Side chains at a minibinder interface

The starting design is a 69-residue helical minibinder, modelled against a largely helical site on a cysteine rich repeat-containing protein from Desulfobulbales.

Target: MKKNTLFALATILFLVPSVFASESPAEQEIKAALDRFGEGCQAELNSYCKDVTPGENRILACLYAFSDKLSPRCEMALYDSIGQLNRTVTNLAYTTHECDADLTNNCSNIQPGEGRLLECLKKNKTNVSKRCLDALKDVGWVK

Starting design: MTEEEKRRMIRFAFKLLMVAEDAIEKGKSPLEEVEEMIGVFKEKPDEDNPELRAWLQDLEEIKEFLKKQ

Folding the sequences together gives this model.
Amino acid sequence: MKKNTLFALATILFLVPSVFASESPAEQEIKAALDRFGEGCQAELNSYCKDVTPGENRILACLYAFSDKLSPRCEMALYDSIGQLNRTVTNLAYTTHECDADLTNNCSNIQPGEGRLLECLKKNKTNVSKRCLDALKDVGWVK
Amino acid sequence: MTEEEKRRMIRFAFKLLMVAEDAIEKGKSPLEEVEEMIGVFKEKPDEDNPELRAWLQDLEEIKEFLKKQ
Repeated sequence: MKKNTLFALATILFLVPSVFASESPAEQEIKAALDRFGEGCQAELNSYCKDVTPGENRILACLYAFSDKLSPRCEMALYDSIGQLNRTVTNLAYTTHECDADLTNNCSNIQPGEGRLLECLKKNKTNVSKRCLDALKDVGWVK
Repeated sequence: MTEEEKRRMIRFAFKLLMVAEDAIEKGKSPLEEVEEMIGVFKEKPDEDNPELRAWLQDLEEIKEFLKKQ
């Protein structure tokens, strides 16, 4: 009789790397604008685009194919989304200009993207100019 | 505003949102994304393709919009 009920099952250790890149505030604002656009066009999505798989602009392409049939609510949401995108791009240009010296002095070895520059400025807050911090507060990207 | 002007505004708005969606997926700004797309389209060998020319014109308009405040 054996006891080899003590055989350890071969444990297949699947380490799936979960990479959760942080999003910059600008990316968060653009995503929120796209989400609000979808909410404003929910009737059109349900009527014309229900079976469309998300990704690769497929939902946007479907709504565009029905652009002659968009409700006033969906058209308003389209233009509101463009307005938010324009504000986000303007805020990005403004903060980049106001923080240029601080980025050069404290963050020159940091690759842009995924909020890395903003996190670098926050980590170096004691060495970052009031001009830069005030700009970031003006656009709502720091407290 | 004419119906044609409205159709053109709607086309521009949708294509701008498509650029912004692609930029988010790639971790780039919308301006960086549109500049990359223009570069890829200019490397195509066939300049007589009317669909390619229309896309390039739309992308150049989007680039100029994103460069303004």

The binder's first helix lies along a hydrophobic stretch of the target and makes most of the contacts, while its second and third helices touch down more sparingly. Every structure and binding effect here is computed, not measured. Each step alters the current lead, meaning the best design so far, and is compared with it.

Problem: Is F to S at position 14 a gain or a loss for binding?

Solution: A large predicted loss. In the first helix, F14 nestles among target F37, L60, L63, Y64, L70 and L78. Small, polar serine instead hydrogen bonds to target N57 in a different pose, probably because it cannot fill that hydrophobic pocket.

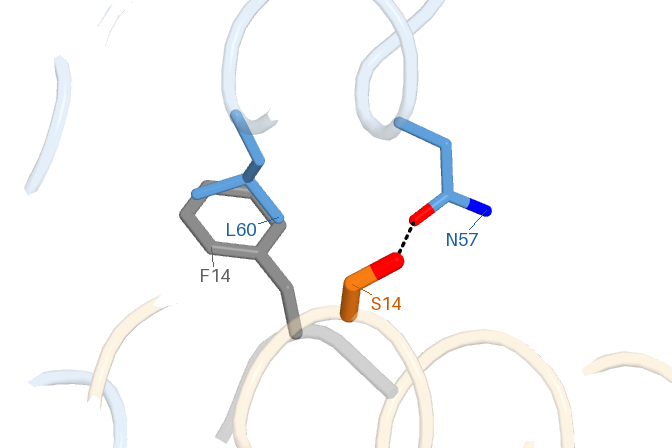
F to S at position 14 near target N57 and L60, with the old side chain gray, the new one orange and target residues blue. Dashes in these pictures mark polar contacts in a single prediction; the discussion ignores those that don't recur across predictions.

Problem: Does F to Q at position 14 strengthen binding?

Solution: No, predicted binding weakens. Glutamine keeps only target L60 from the pocket, and the pose shifts, bringing binder E3 near the like-charged target D68. A polar amide seems ill suited to this pocket.

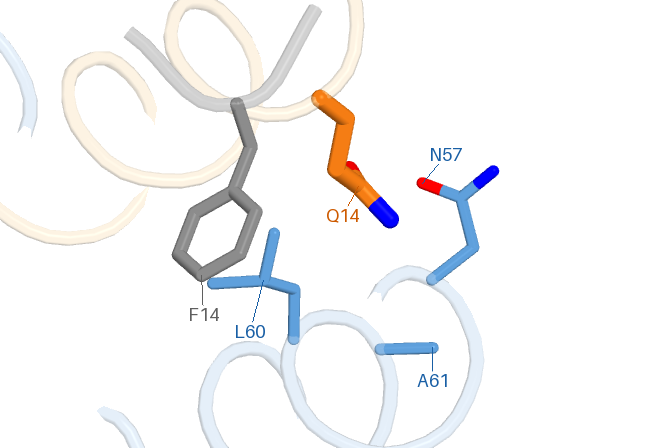
F to Q at position 14, with target N57, L60 and A61.

Problem: Would E to I at position 21 hurt the binder's grip?

Solution: Yes, severely, by prediction. E21, in the first helix, rests against target L34 and L60 and hydrogen bonds to target N57, including its backbone. Isoleucine cannot make those bonds, which may explain why the variant has no reliable placement.

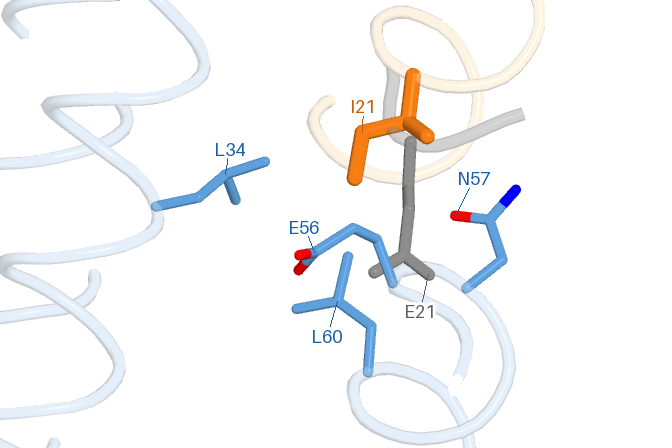
E to I at position 21, with target L34, E56, N57 and L60.

Problem: Is I to L at position 24 favourable?

Solution: It is predicted to be neutral. Late in the first helix, I24 touches target I30 and K31, whereas leucine touches E27 and K31. Similar hydrophobic bulk apparently serves equally well. The starting design remains the lead.

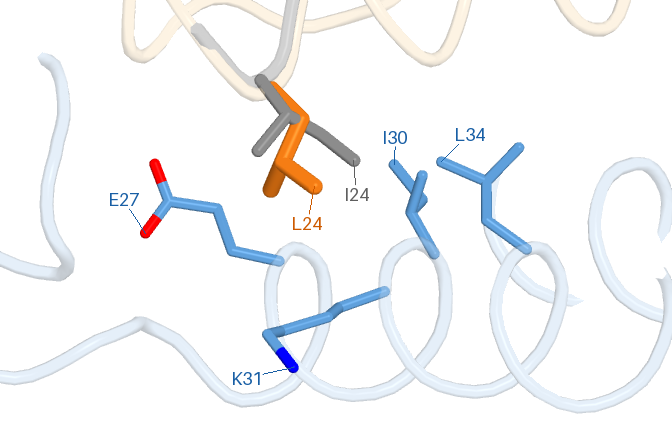
I to L at position 24, with target E27, I30, K31 and L34.

Problem: Is the variant with F to Y at position 65 worse than the current lead?

Solution: No, it is predicted to bind better. F65, in the third helix, leans against target N86. Tyrosine keeps that contact and adds a hydrogen bond, presumably through its hydroxyl, which suits an amide partner. This variant becomes the current lead.

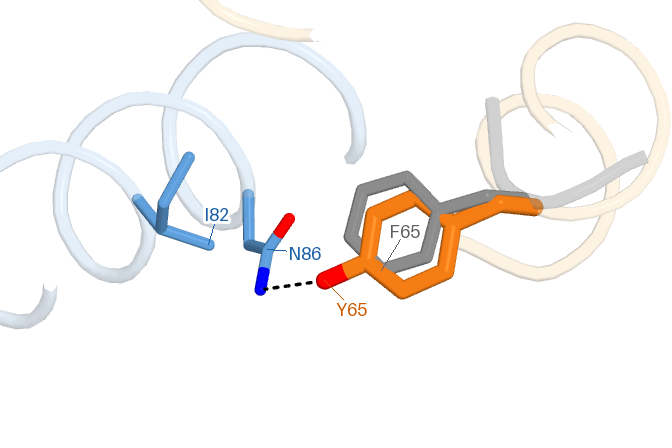
F to Y at position 65, with target I82 and N86.

Problem: With Y65 in place, does I to L at position 24 make a better or a worse binder?

Solution: Neither; modelled binding stays comparable. Leucine retains target E27 and K31 but gives up I30, and binder I10 parts from target L78, at no evident cost. I24 stays.

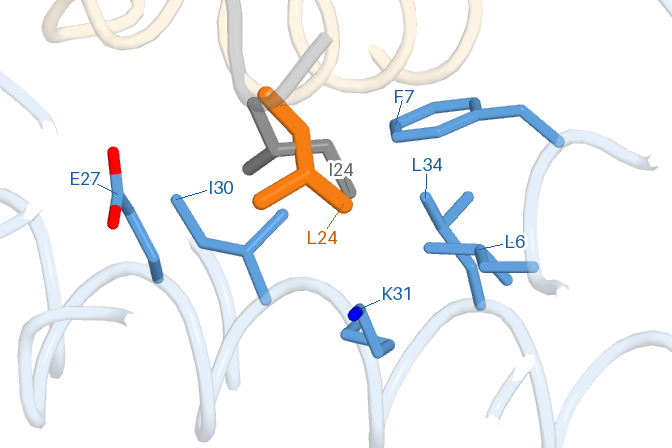
I to L at position 24, with target E27, I30, K31 and L34.

Problem: Is L to S at position 17 a gain or a loss?

Solution: A heavy loss, as computed. Midway along the first helix, L17 sits among target L34, F37, S81 and I82. Serine only grazes target L34, L60 and L85 in a changed pose, suggesting that leucine's bulk anchors the helix.

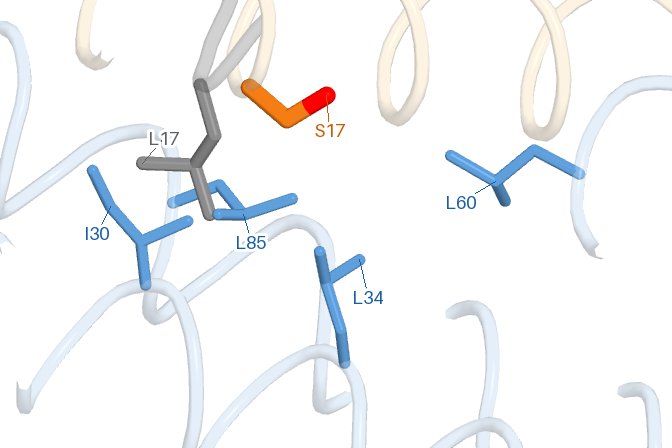
L to S at position 17, with target I30, L34, L60 and L85.

Problem: Does I to N at position 24 strengthen binding?

Solution: No, predicted binding is far weaker. Asparagine still touches target E27 and I30 and hydrogen bonds to the E27 backbone, but it loses K31. Since leucine is tolerated, hydrophobic character probably matters more here than an extra bond.

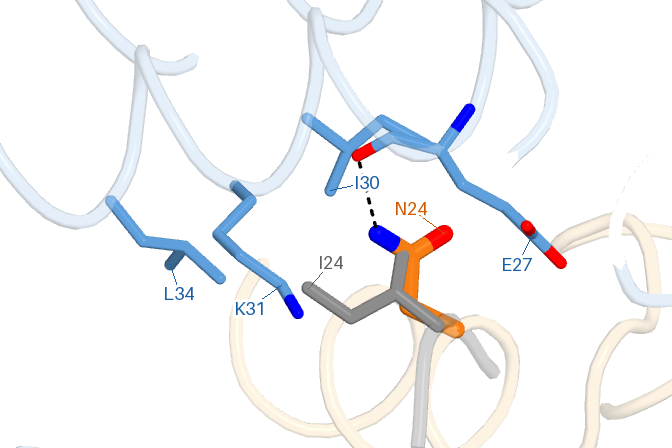
I to N at position 24, with target E27, I30, K31 and L34.

Problem: Would E to Q at position 21 hurt the grip?

Solution: Yes, it is expected to weaken greatly. Glutamine preserves the contacts with target L34 and L60 but loses the hydrogen bonds to N57. Taken with the isoleucine result, this suggests that the site needs the carboxylate, a strong hydrogen bond acceptor.

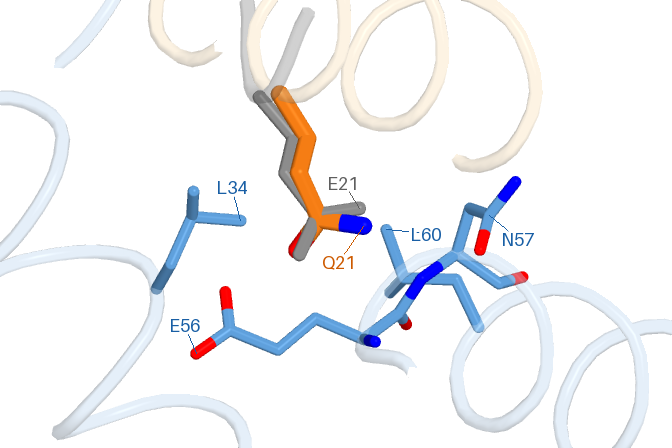
E to Q at position 21, with target L34, E56, N57 and L60.

Problem: Is R to M at position 7 favourable?

Solution: Yes, the prediction is favourable. R7, early in the first helix, has no lasting target contact, while flexible, uncharged methionine settles against S67 and D68 in a target loop. Binder I10 also gains target E75, and binder K15 and M18 gain target Y64, although binder L16 loses target L85. Closer seating may explain the gain. The current lead now carries M7 and Y65.

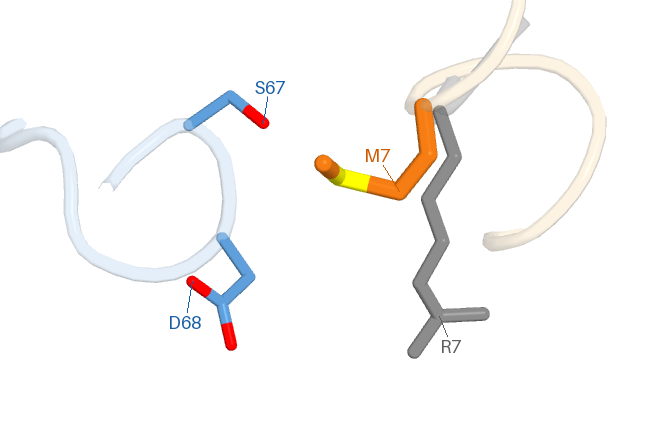
R to M at position 7, with target S67 and D68.

Problem: Is the variant with Y to F at position 65 worse than the current lead?

Solution: Yes, far worse in the model. Without the hydroxyl, the hydrogen bond to target N86 disappears and the ring merely brushes that residue. Binder P30 also leaves target I30. The reversal supports the hydroxyl as the useful feature.

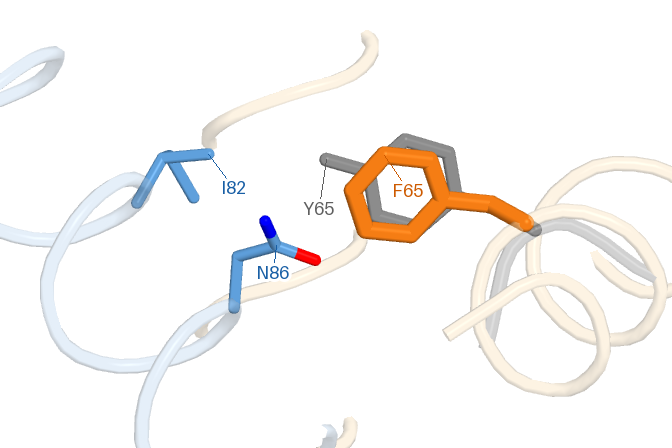
Y to F at position 65, with target I82 and N86.

Problem: Does D to Q at position 22 make a better or a worse binder?

Solution: Neither, by prediction. Both side chains hydrogen bond from the first helix to target N57, and glutamine also lies against it. Unlike at position 21, the charge seems dispensable. D22 stays.

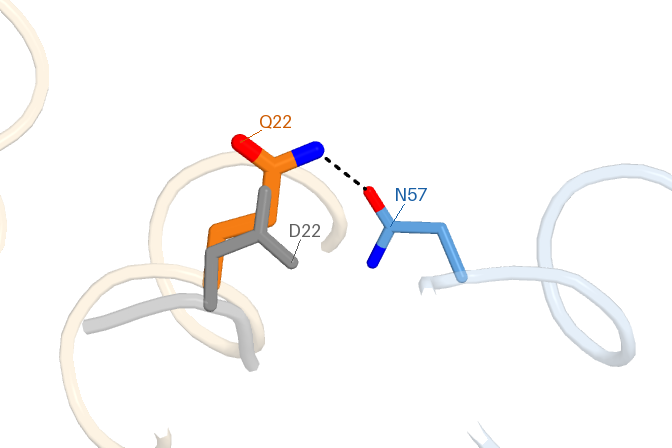
D to Q at position 22, with target N57.

Problem: With M7 and Y65 in place, is I to L at position 24 a gain or a loss?

Solution: Seemingly a wash, as modelled. Leucine again keeps target E27 and K31 without I30, and binder L66 loses target V89. The lead retains I24.

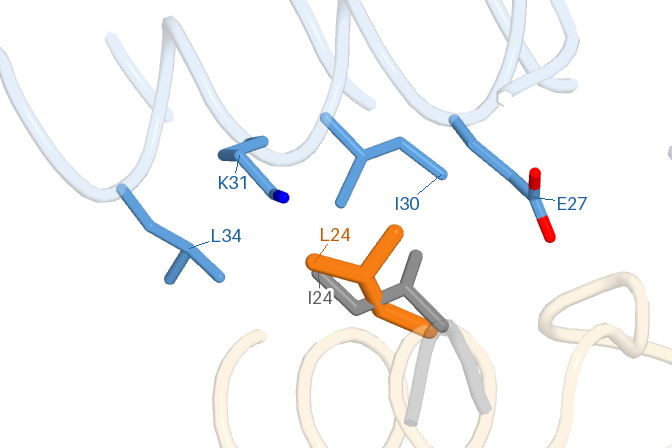
I to L at position 24, with target E27, I30, K31 and L34.

Problem: Does Y to L at position 65 strengthen binding?

Solution: No, computed binding drops sharply. Leucine makes no persistent target contact, probably lacking both the reach and the polar tip to engage target N86. Binder P30 also loses target I30 and V89, and binder Q69 loses target N86.

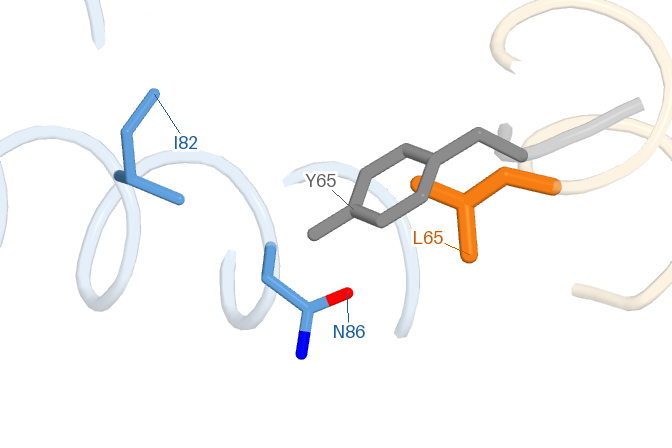
Y to L at position 65, with target I82 and N86.

Problem: Would F to L at position 14 hurt the grip?

Solution: No, binding is expected to hold steady. Leucine keeps target F37, L63, Y64 and L78, losing L70, while binder R11 and K15 gain hydrogen bonds to target S67 and Y64, respectively. The pocket appears to need hydrophobic bulk but not necessarily a ring. F14 stays.

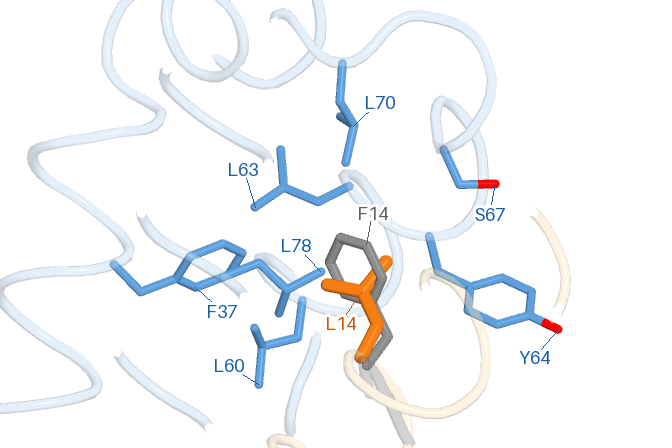
F to L at position 14, with target F37, L63, Y64, L70 and L78.

Problem: Is K to R at position 6 favourable?

Solution: It is neutral in the prediction. Near the start of the first helix, either positive side chain forms a salt bridge with target E75, which likely explains the tie. K6 stays.

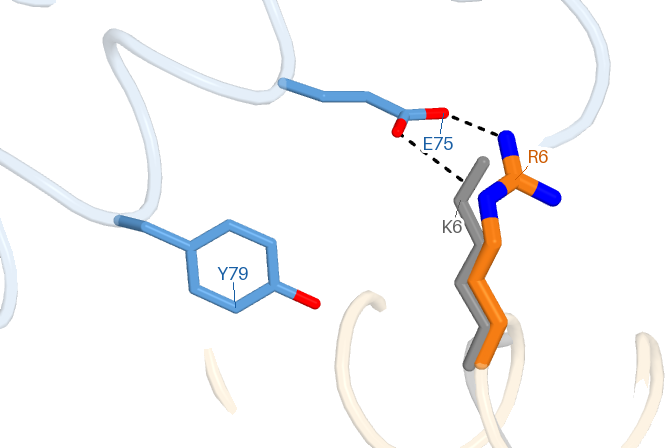
K to R at position 6, with target E75 and Y79.

Problem: Is the variant with L to T at position 66 worse than the current lead?

Solution: Yes, it is predicted to be worse. L66, in the third helix, rests on target V89. Threonine instead meets target C62 in a shifted pose, and binder K15, L17 and A20 lose target Y64, L78 and L85, respectively. A smaller, more polar side chain may hold this end less securely.

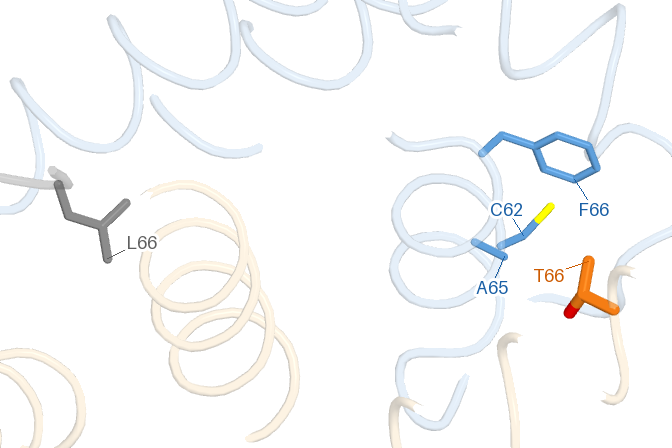
L to T at position 66, with target C62, A65 and F66.

The best design overall carries F to Y at position 65 and R to M at position 7. It is predicted to bind better than the start, with a confidently modelled interface.

Final design: MTEEEKMRMIRFAFKLLMVAEDAIEKGKSPLEEVEEMIGVFKEKPDEDNPELRAWLQDLEEIKEYLKKQ

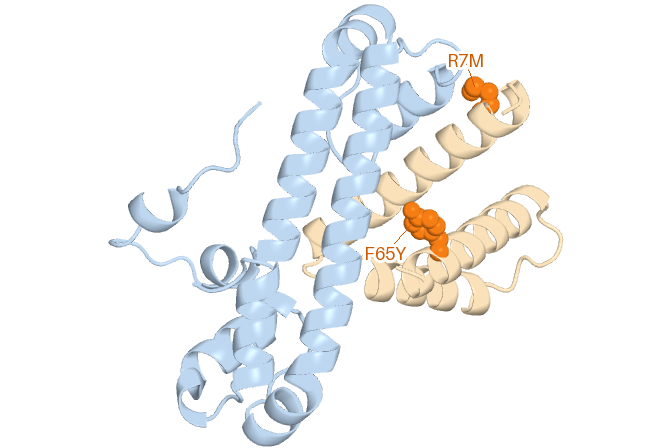
The final complex, with the target pale blue, the binder pale orange and the side chains that differ from the start as orange spheres.

For this target, the predictions favor a hydrophobic face on the binder's first helix: phenylalanine or leucine at position 14, leucine at 17, and isoleucine or leucine at 24. Methionine at 7 is preferred to arginine beside the target's S67 and D68 loop, and leucine at 66 to threonine beside target V89.

They also favor precise polar partners: glutamate at binder position 21 for target N57, and tyrosine at 65 for target N86. There is more freedom at 6, where lysine or arginine pairs with target E75, and at 22, where aspartate or glutamine bonds to target N57. The substitutions to avoid, by these predictions, put polar side chains at 14, 17, 24 or 66, or remove the carboxylate at 21 or the hydroxyl at 65.